The target is C-factor, a protein from Pseudomonadota, and the binder is a 116-residue nanobody.

Target sequence: MIRNLFGAALAFATLAASSTASGLEAGKPTVLVTGASRGIGLEYVRQIAARGWNVIATARKPAEASELQQLARTHPGVVVEPLDVLDFAAIDALANRYRDQPIDILLLNAAVTPSYPSAFKPLAGVDFDIARQSLLVNAIGPLKMCQAFMGQVAASTKKQIVVLSSKGGSFAESPKMPMMYEYRGSKAALDMYMYTLAFETPKKGVTLVLLSPGQVNTVTDPKLRAIKRPGVIEAPESVTKMLGIIDSLTPADNGKFLSYEDRSEIPW

Starting nanobody sequence: EVQLVESGGGQVETGGSLRLSCQASGSVFDLFNYAWFRQRPGKEREFVATILKEGNETTYGSSVKGRFTISRDNAKSTVYLQMNSLKPEDTAVYYCYAFTFLVGSWGQGTQVTVSS

Folding the sequences together gives this model.
Amino acid sequence: MIRNLFGAALAFATLAASSTASGLEAGKPTVLVTGASRGIGLEYVRQIAARGWNVIATARKPAEASELQQLARTHPGVVVEPLDVLDFAAIDALANRYRDQPIDILLLNAAVTPSYPSAFKPLAGVDFDIARQSLLVNAIGPLKMCQAFMGQVAASTKKQIVVLSSKGGSFAESPKMPMMYEYRGSKAALDMYMYTLAFETPKKGVTLVLLSPGQVNTVTDPKLRAIKRPGVIEAPESVTKMLGIIDSLTPADNGKFLSYEDRSEIPW
Amino acid sequence: EVQLVESGGGQVETGGSLRLSCQASGSVFDLFNYAWFRQRPGKEREFVATILKEGNETTYGSSVKGRFTISRDNAKSTVYLQMNSLKPEDTAVYYCYAFTFLVGSWGQGTQVTVSS
Repeated sequence: MIRNLFGAALAFATLAASSTASGLEAGKPTVLVTGASRGIGLEYVRQIAARGWNVIATARKPAEASELQQLARTHPGVVVEPLDVLDFAAIDALANRYRDQPIDILLLNAAVTPSYPSAFKPLAGVDFDIARQSLLVNAIGPLKMCQAFMGQVAASTKKQIVVLSSKGGSFAESPKMPMMYEYRGSKAALDMYMYTLAFETPKKGVTLVLLSPGQVNTVTDPKLRAIKRPGVIEAPESVTKMLGIIDSLTPADNGKFLSYEDRSEIPW
Repeated sequence: EVQLVESGGGQVETGGSLRLSCQASGSVFDLFNYAWFRQRPGKEREFVATILKEGNETTYGSSVKGRFTISRDNAKSTVYLQMNSLKPEDTAVYYCYAFTFLVGSWGQGTQVTVSS
């Protein structure tokens, strides 16, 4: 009993540290979600936290992410981390802080969305600052995240990388119109990066998939948000369906691009 | 959901003009961008023109620029395609398309035939 008191004191210190260095609960699945301050990302945190799982939720400006911070206050396994996916040194620093933390699902959601009206303009109206930012945030940032966190994913039980893409990045499914150079180019680049990475992931036991979340209502103005638009869905429905697909993943799904709606493969 | 009905097609001689209409119903017209597409015999559906929801930003396919004009009348919930200086290669089924992002709705089309 006294010998176990020293072991118990060490165990208490270890358990306190493990509960802890980041607030994560030992023995629970851990999901890292990028772009978690609003929209699809916030809904992922909400539904994953409701399972009693750990969430490392990233936001560019955590202090301004009031709904995310409220989730963290009510769910001890939700930890909010500042991260801009354009800041590669910050990505490496975050991965180093979590170097001993298995990450069951690396869920890459952060994105720059199309900006009206420039997104709908032909070549002459392309905004090249937005085009550059879109490539960096939507394509290069996710690839850097995969590089930095691959060790933590491979060390986990679920060993999954889930990347949110879009039918806009599919040559077959994208609208046949001279528009959305910034967005469609960035998602096509993302698709090619993840297609390429999928040749490496099986050796690590990692399953990598891309998901299209459908056309999710991201309008924030309550009057405009209330106006129904055909084919537009709400974040809870999209996230529920995507989590159902994620729950069903096997290594045989590695490298697939799947629709949120029915798990059907989206052509490249 | 928006429902689109095209009209104004028909036969016209080379060099002539037609005006196509696309009546939108069952939805909030002002929230959509609109486009015209066409499908020439034996060809894939191709882009003709776009008008954004605010009505002052238009884009044209290179084969129709300078000859065709897209416009919209929000009071009538109608999109127009004025087609001038028509050529035999403009013979096609013309489709109206309504969209807000990547998802859109198609009309059933109207036939335009340009005779030599």

The site is made mostly of three loop regions of the target: Pro114 to Pro122, Pro175 to Met180, and Ile227 to Gly231, with Gln215 also taking part. Numbering runs sequentially along each chain and follows no antibody scheme. All structures here are predicted, and every binding outcome is computed from them rather than measured.

Each candidate carries one or two mutations in the nanobody and is compared with the parent, the best design up to that point.

## Position 103

What does V103I do in CDR3? The candidate is predicted to bind more tightly and becomes the parent. Like the valine, Ile103 makes a backbone hydrogen bond to the target's Gln215, but it lacks the valine's packing against Gln215 and Gly231. The binder's Thr100 also loses its hydrogen bond to Gln215, so the contacts do not explain the gain.

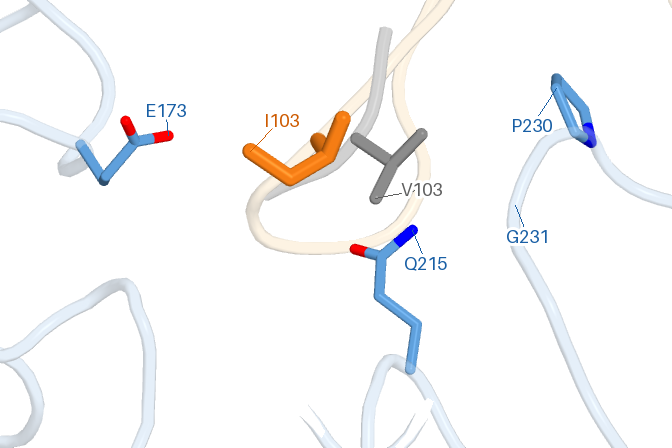
V103I near the target's Gln215, Pro230 and Gly231, with the old side chain gray, the new one orange and target residues blue. These views use one predicted model apiece and draw its polar contacts as dashes; the text goes by what most predictions agree on, which may be fewer bonds.

## Position 50

How does T50Y in CDR2 fare? It is predicted to bind more tightly, and the mutation is carried forward. Thr50 only grazes the target's Met177, whereas Tyr50 hydrogen-bonds to the target backbone at Phe120 and Pro178 and rests against Pro178. The longer side chain probably helps by linking two target loops that threonine cannot bridge.

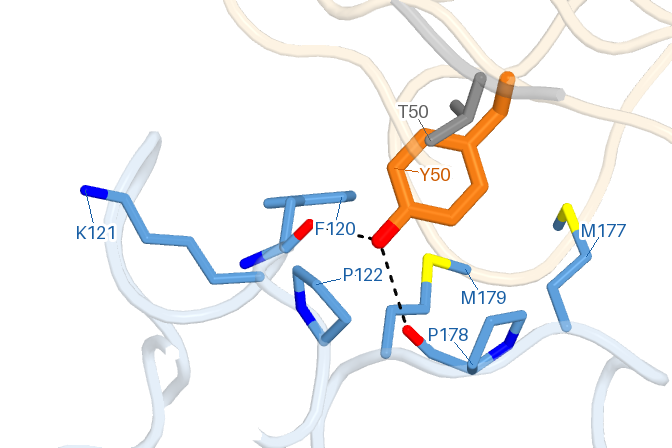
T50Y beside the target's Phe120, Met177 and Pro178.

## Position 101

What follows from F101K in CDR3? The candidate is predicted to bind far more weakly, so the parent stands. Phe101 nestles among the target's Pro114, Met180, Tyr183 and Gln215, but with lysine no reliable binding arrangement emerges. A flexible, charged chain is probably a poor substitute for a ring in these largely nonpolar surroundings.

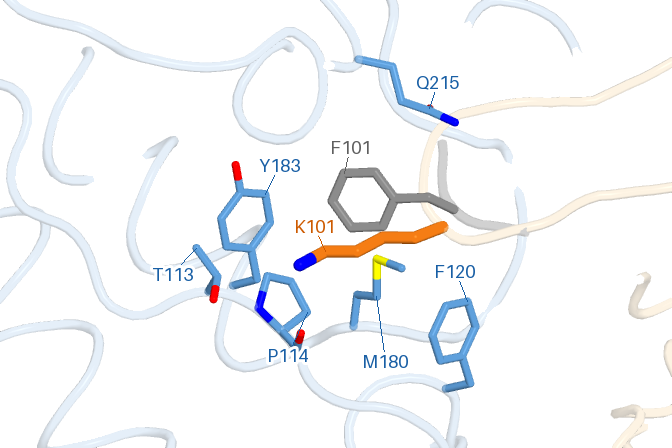
F101K laid onto the parent's pose, among the target's Pro114, Met180, Tyr183 and Gln215.

## Position 54

What is the effect of E54M in CDR2? Predicted binding is about the same, and the parent is kept. Both glutamate and methionine lie against the target's Tyr116, suggesting that this contact does not need a charge. New hydrogen bonds to Tyr116, from the binder's Met54 backbone and Asn33, bring no clear benefit.

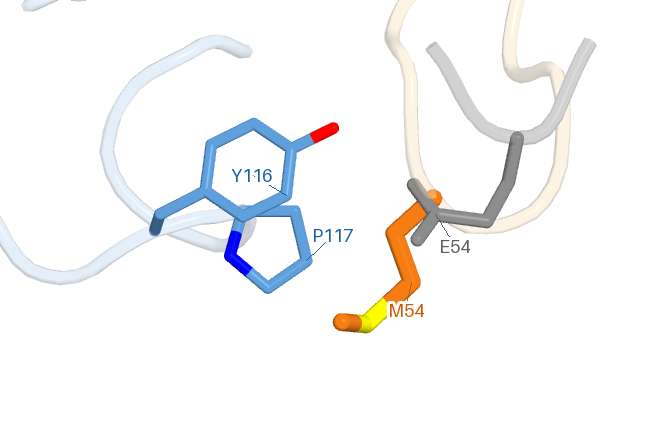
E54M next to the target's Tyr116 and Pro117.

## Positions 56 and 57

What happens when N56D and E57L are combined in CDR2? The pair is predicted to bind more tightly, giving a new parent. Neither residue at 56 makes lasting contact with the target. Position 57 trades a salt bridge with the target's Lys121 for leucine packing against Pro117. Elsewhere, the binder's Asn33 gains packing and a hydrogen bond with Tyr116, and its Phe37 meets Lys176. Nonpolar contact may be worth more here than the salt bridge, though neither mutation is tested alone.

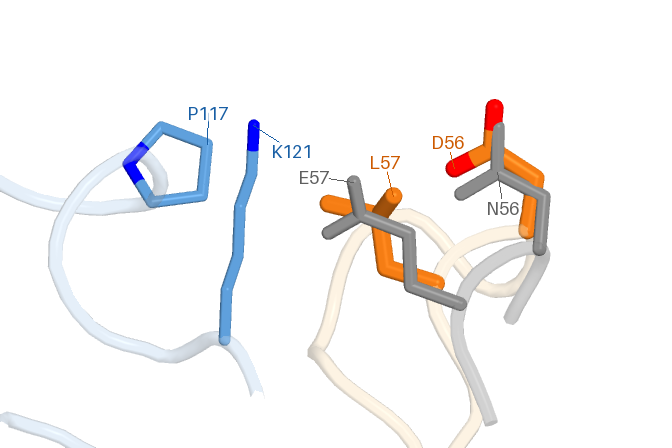
E57L and N56D, with the target's Pro117 and Lys121.

## Positions 32 and 50

How do F32M in CDR1 and Y50H in CDR2 work together? This candidate is predicted to bind more weakly and is set aside. Met32 keeps the phenylalanine's contact with the target's Arg229 and adds Pro230. His50 only brushes Phe120, giving up the tyrosine's two hydrogen bonds and its packing along the target's Met177 to Met179. The lost bridge is a plausible cause, but F32M may contribute.

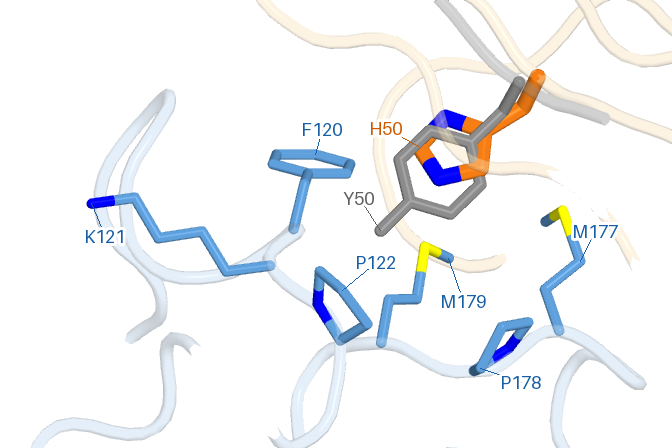
Y50H near the target's Phe120 and Met177 to Met179.

## Positions 52 and 53

What comes of L52H with K53S in CDR2? Binding is predicted to be far weaker, and the parent stays. Leu52 lies against the target's Tyr116 and Phe120, while Lys53 packs against Tyr116 and makes a backbone hydrogen bond to it. After mutation the nanobody shifts: His52 meets the target's Ser118 and Lys121, and Ser53 hardly reaches Pro117. Together, the changes seem to loosen CDR2's hold on Tyr116.

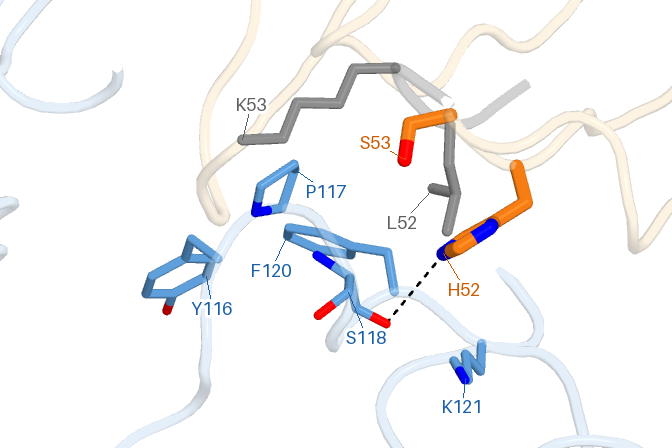
L52H and K53S beside the target's Tyr116, Pro117, Ser118, Phe120 and Lys121.

## Threonine at 50

What if Y50T restores the starting residue? The candidate is predicted to bind far more weakly, so Tyr50 remains. Threonine makes no persistent target contact, and the binder's Asn33 and Lys53 lose their hydrogen bonds to the target's Tyr116. This single mutation confirms the tyrosine's importance in the model and suggests that it also steadies neighboring contacts.

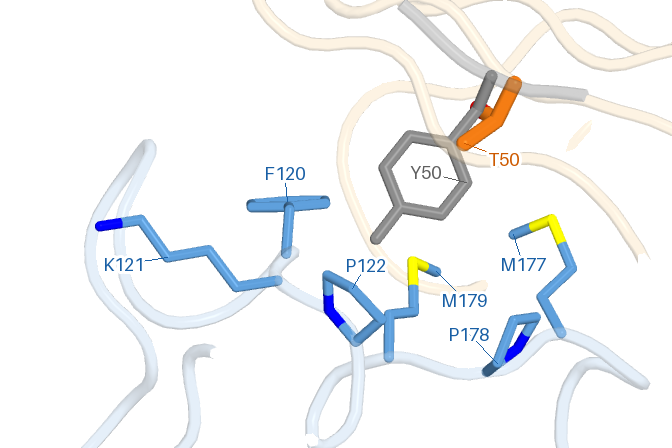
Y50T, with the target's Phe120 and Met177 to Met179.

## Positions 52 and 101

How does the nanobody respond to L52M in CDR2 plus F101M in CDR3? It is predicted to bind far more weakly, and neither mutation is kept. Met52 retains the leucine's partners, the target's Tyr116 and Phe120. Met101 keeps Pro114, Met180 and Gln215 and adds Phe120, but loses Tyr183. The binder's Asn33 also lets go of Tyr116. Side-chain shape may matter as well as hydrophobicity, although the two effects cannot be separated.

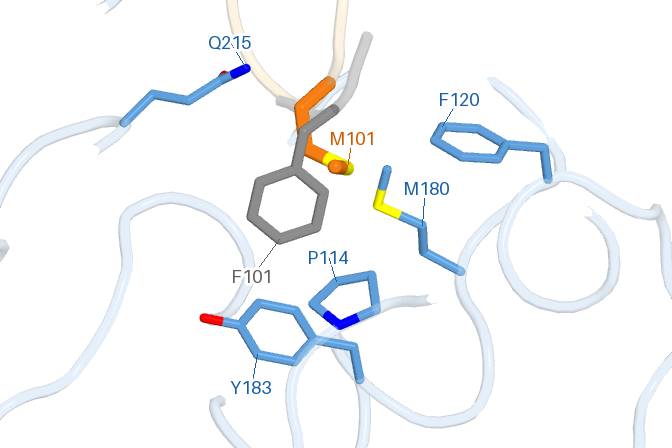
F101M among the target's Pro114, Phe120, Met180, Tyr183 and Gln215.

## Positions 35 and 102

What about A35Q in CDR1 together with L102R in CDR3? Far weaker binding is predicted, leaving the parent in place. Ala35 just touches the target's Met177. Leu102 fits against the target's Gly168, Pro175 and Met180, with a backbone hydrogen bond to Gln215. The candidate cannot be placed on the target with confidence. Both mutations put larger, polar groups beside nonpolar surfaces, and either could be responsible.

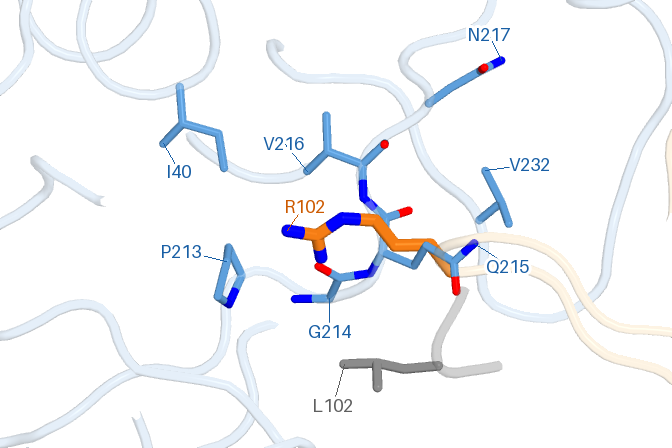
L102R laid onto the parent's pose, near the target's Pro213, Gly214, Gln215 and Val216.

## Positions 27 and 104

Where do S27T in CDR1 and G104N in CDR3 lead? The pair is predicted to bind far more weakly and is dropped. Ser27 and Gly104 only skim the target's Ile227 and Pro230, respectively, and neither replacement holds a contact. The binder's Phe32 loses the target's Arg229, and its Asn33 loses Tyr116. Such light original contacts hardly explain the drop, so a change in loop shape is possible.

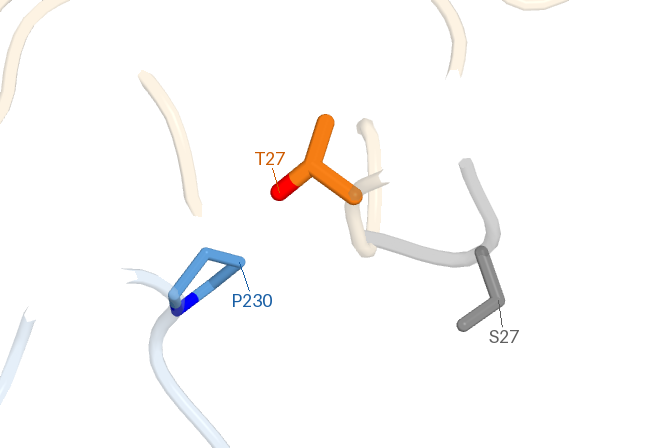
S27T near the target's Pro230, with the old binder laid onto the new pose.

## Position 99

What does F99V change in CDR3? The candidate is predicted to bind far more weakly, and the parent keeps Phe99. That ring contacts the target's Phe120, Met177 and Met179, while valine holds none of them. The binder's Tyr50 also loses its grip on the target's Pro178. Valine is hydrophobic, but apparently too short to fill the space between these loops.

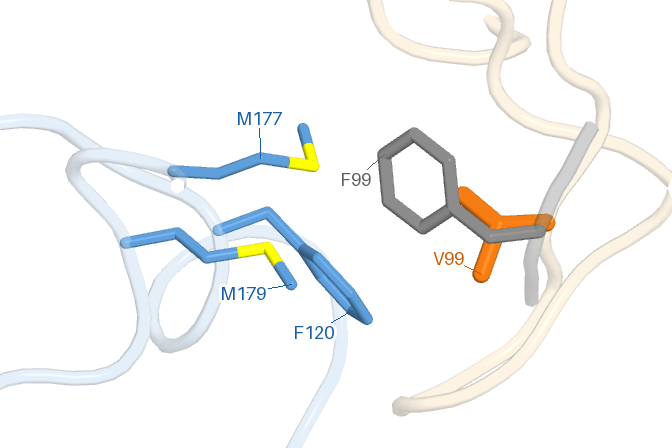
F99V facing the target's Phe120, Met177 and Met179.

## Position 104

How does G104P in CDR3 perform? It is predicted to bind far more weakly and is not adopted. The only contact lost is the glycine's faint touch on the target's Pro230, too little to explain the result. Proline restricts the backbone, so CDR3 may need the conformational freedom that glycine offers.

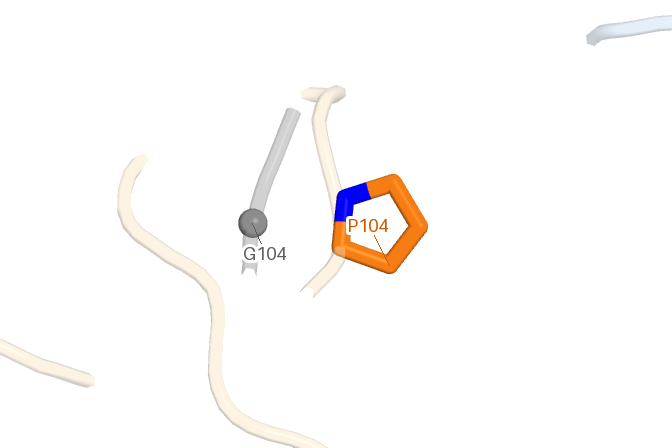
G104P, with no target residue close enough to be drawn.

## Tryptophan at 50

What is the result of Y50W? Predicted binding is far weaker, so the parent is unchanged. Trp50 lies against the target's Phe120 and Met177, but lacks the tyrosine's hydrogen bonds to the Phe120 and Pro178 backbone. An aromatic ring alone seems insufficient without a suitably placed hydroxyl.

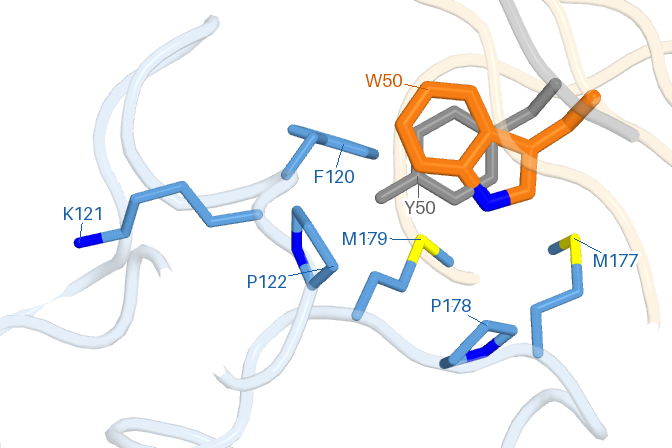
Y50W beside the target's Phe120, Met177 and Pro178.

## Aspartate at 50

And how does Y50D compare? It is predicted to bind far more weakly and is discarded. No dependable complex is modelled. Aspartate probably lacks the reach for the tyrosine's hydrogen bonds, and it would bring a negative charge toward the target's nonpolar Met177, Pro178 and Met179.

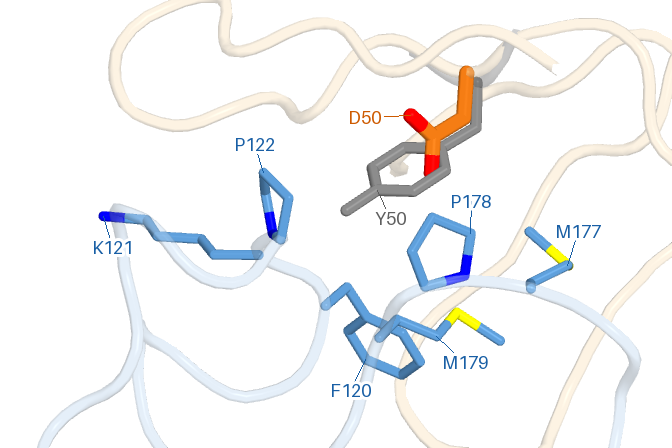
Y50D, with the target's Phe120 and Met177 to Met179.

## Positions 50 and 104

What happens when Y50W is paired with G104N? The candidate is predicted to bind far more weakly, and the parent holds. Its placement on the target is too uncertain to assign new contacts. Y50W alone already gives a large predicted loss, so this pair says little about Asn104 itself.

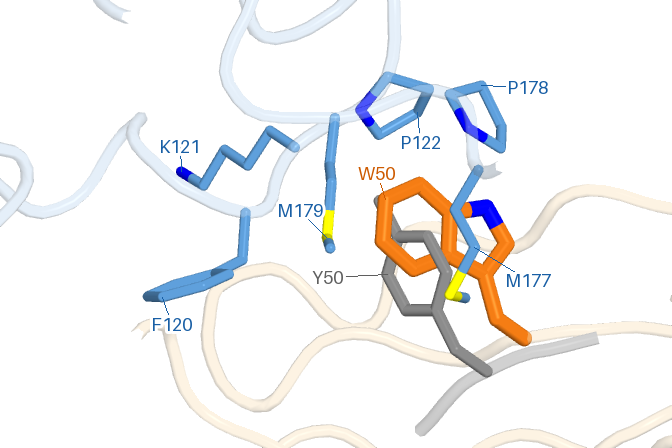
Y50W from the double mutant, near the target's Phe120 and Met177 to Met179.

## Phenylalanine at 103

What does I103F do in CDR3? It is predicted to bind about as tightly as the parent, which is retained. In this parent, Ile103 packs against the target's Gln215 and Gly231. Phe103 keeps the Gln215 packing and backbone hydrogen bond, but exchanges Gly231 for Lys167, Glu173 and Pro175. Meanwhile, the binder's Thr100 loses its hydrogen bond to Gln215, so gains and losses may cancel.

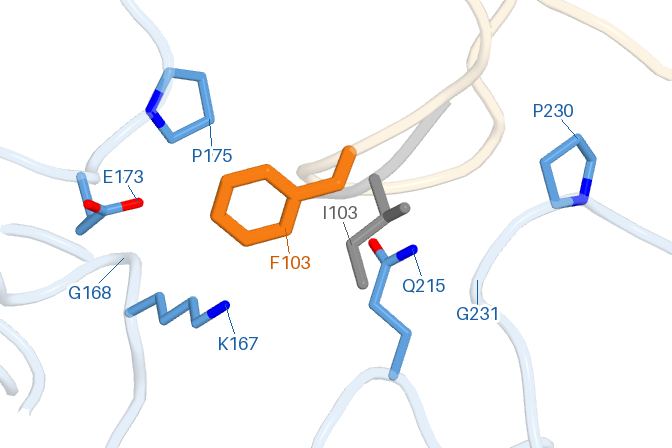
I103F among the target's Lys167, Glu173, Pro175, Gln215 and Gly231.

## The resulting design

The best design carries T50Y, N56D, E57L and V103I. It is predicted to bind far more tightly than the starting nanobody, with a confidently modelled interface.

Final nanobody sequence: EVQLVESGGGQVETGGSLRLSCQASGSVFDLFNYAWFRQRPGKEREFVAYILKEGDLTTYGSSVKGRFTISRDNAKSTVYLQMNSLKPEDTAVYYCYAFTFLIGSWGQGTQVTVSS

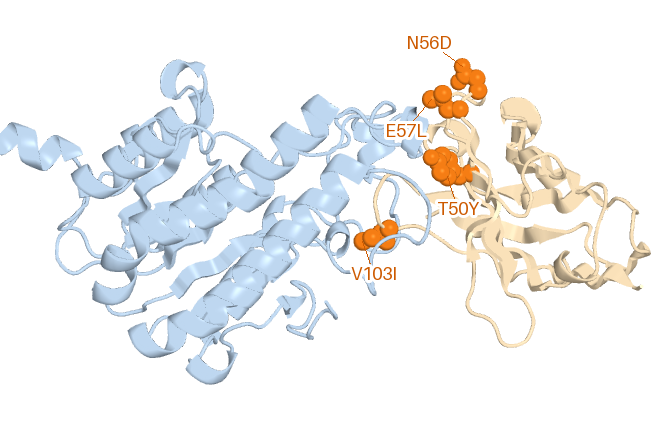
The whole final complex, with the target pale blue, the binder pale orange and side chains that differ from the start as orange spheres.

## What this target wants

The predictions favor large nonpolar side chains against the target's loops, secured by well-placed hydrogen bonds. The binder's Tyr50 links the target backbone at Phe120 and Pro178, and no replacement tried matches it. The binder's Phe99 fills the space by Phe120, Met177 and Met179, while its Phe101 sits against Pro114, Met180 and Tyr183.

At the target's Gln215, the models favor backbone hydrogen bonds from the binder's Leu102 and from position 103, where isoleucine and phenylalanine do about equally well. Around the target's Tyr116 and Pro117, they favor the binder's Leu52, Lys53 and Leu57, with Asp56, although that evidence comes from paired mutations. Position 54 accepts glutamate or methionine.

The predictions argue against replacing Tyr50, shrinking Phe99, putting a charge in place of Phe101, or replacing Gly104, especially with proline, even though that glycine scarcely meets the target.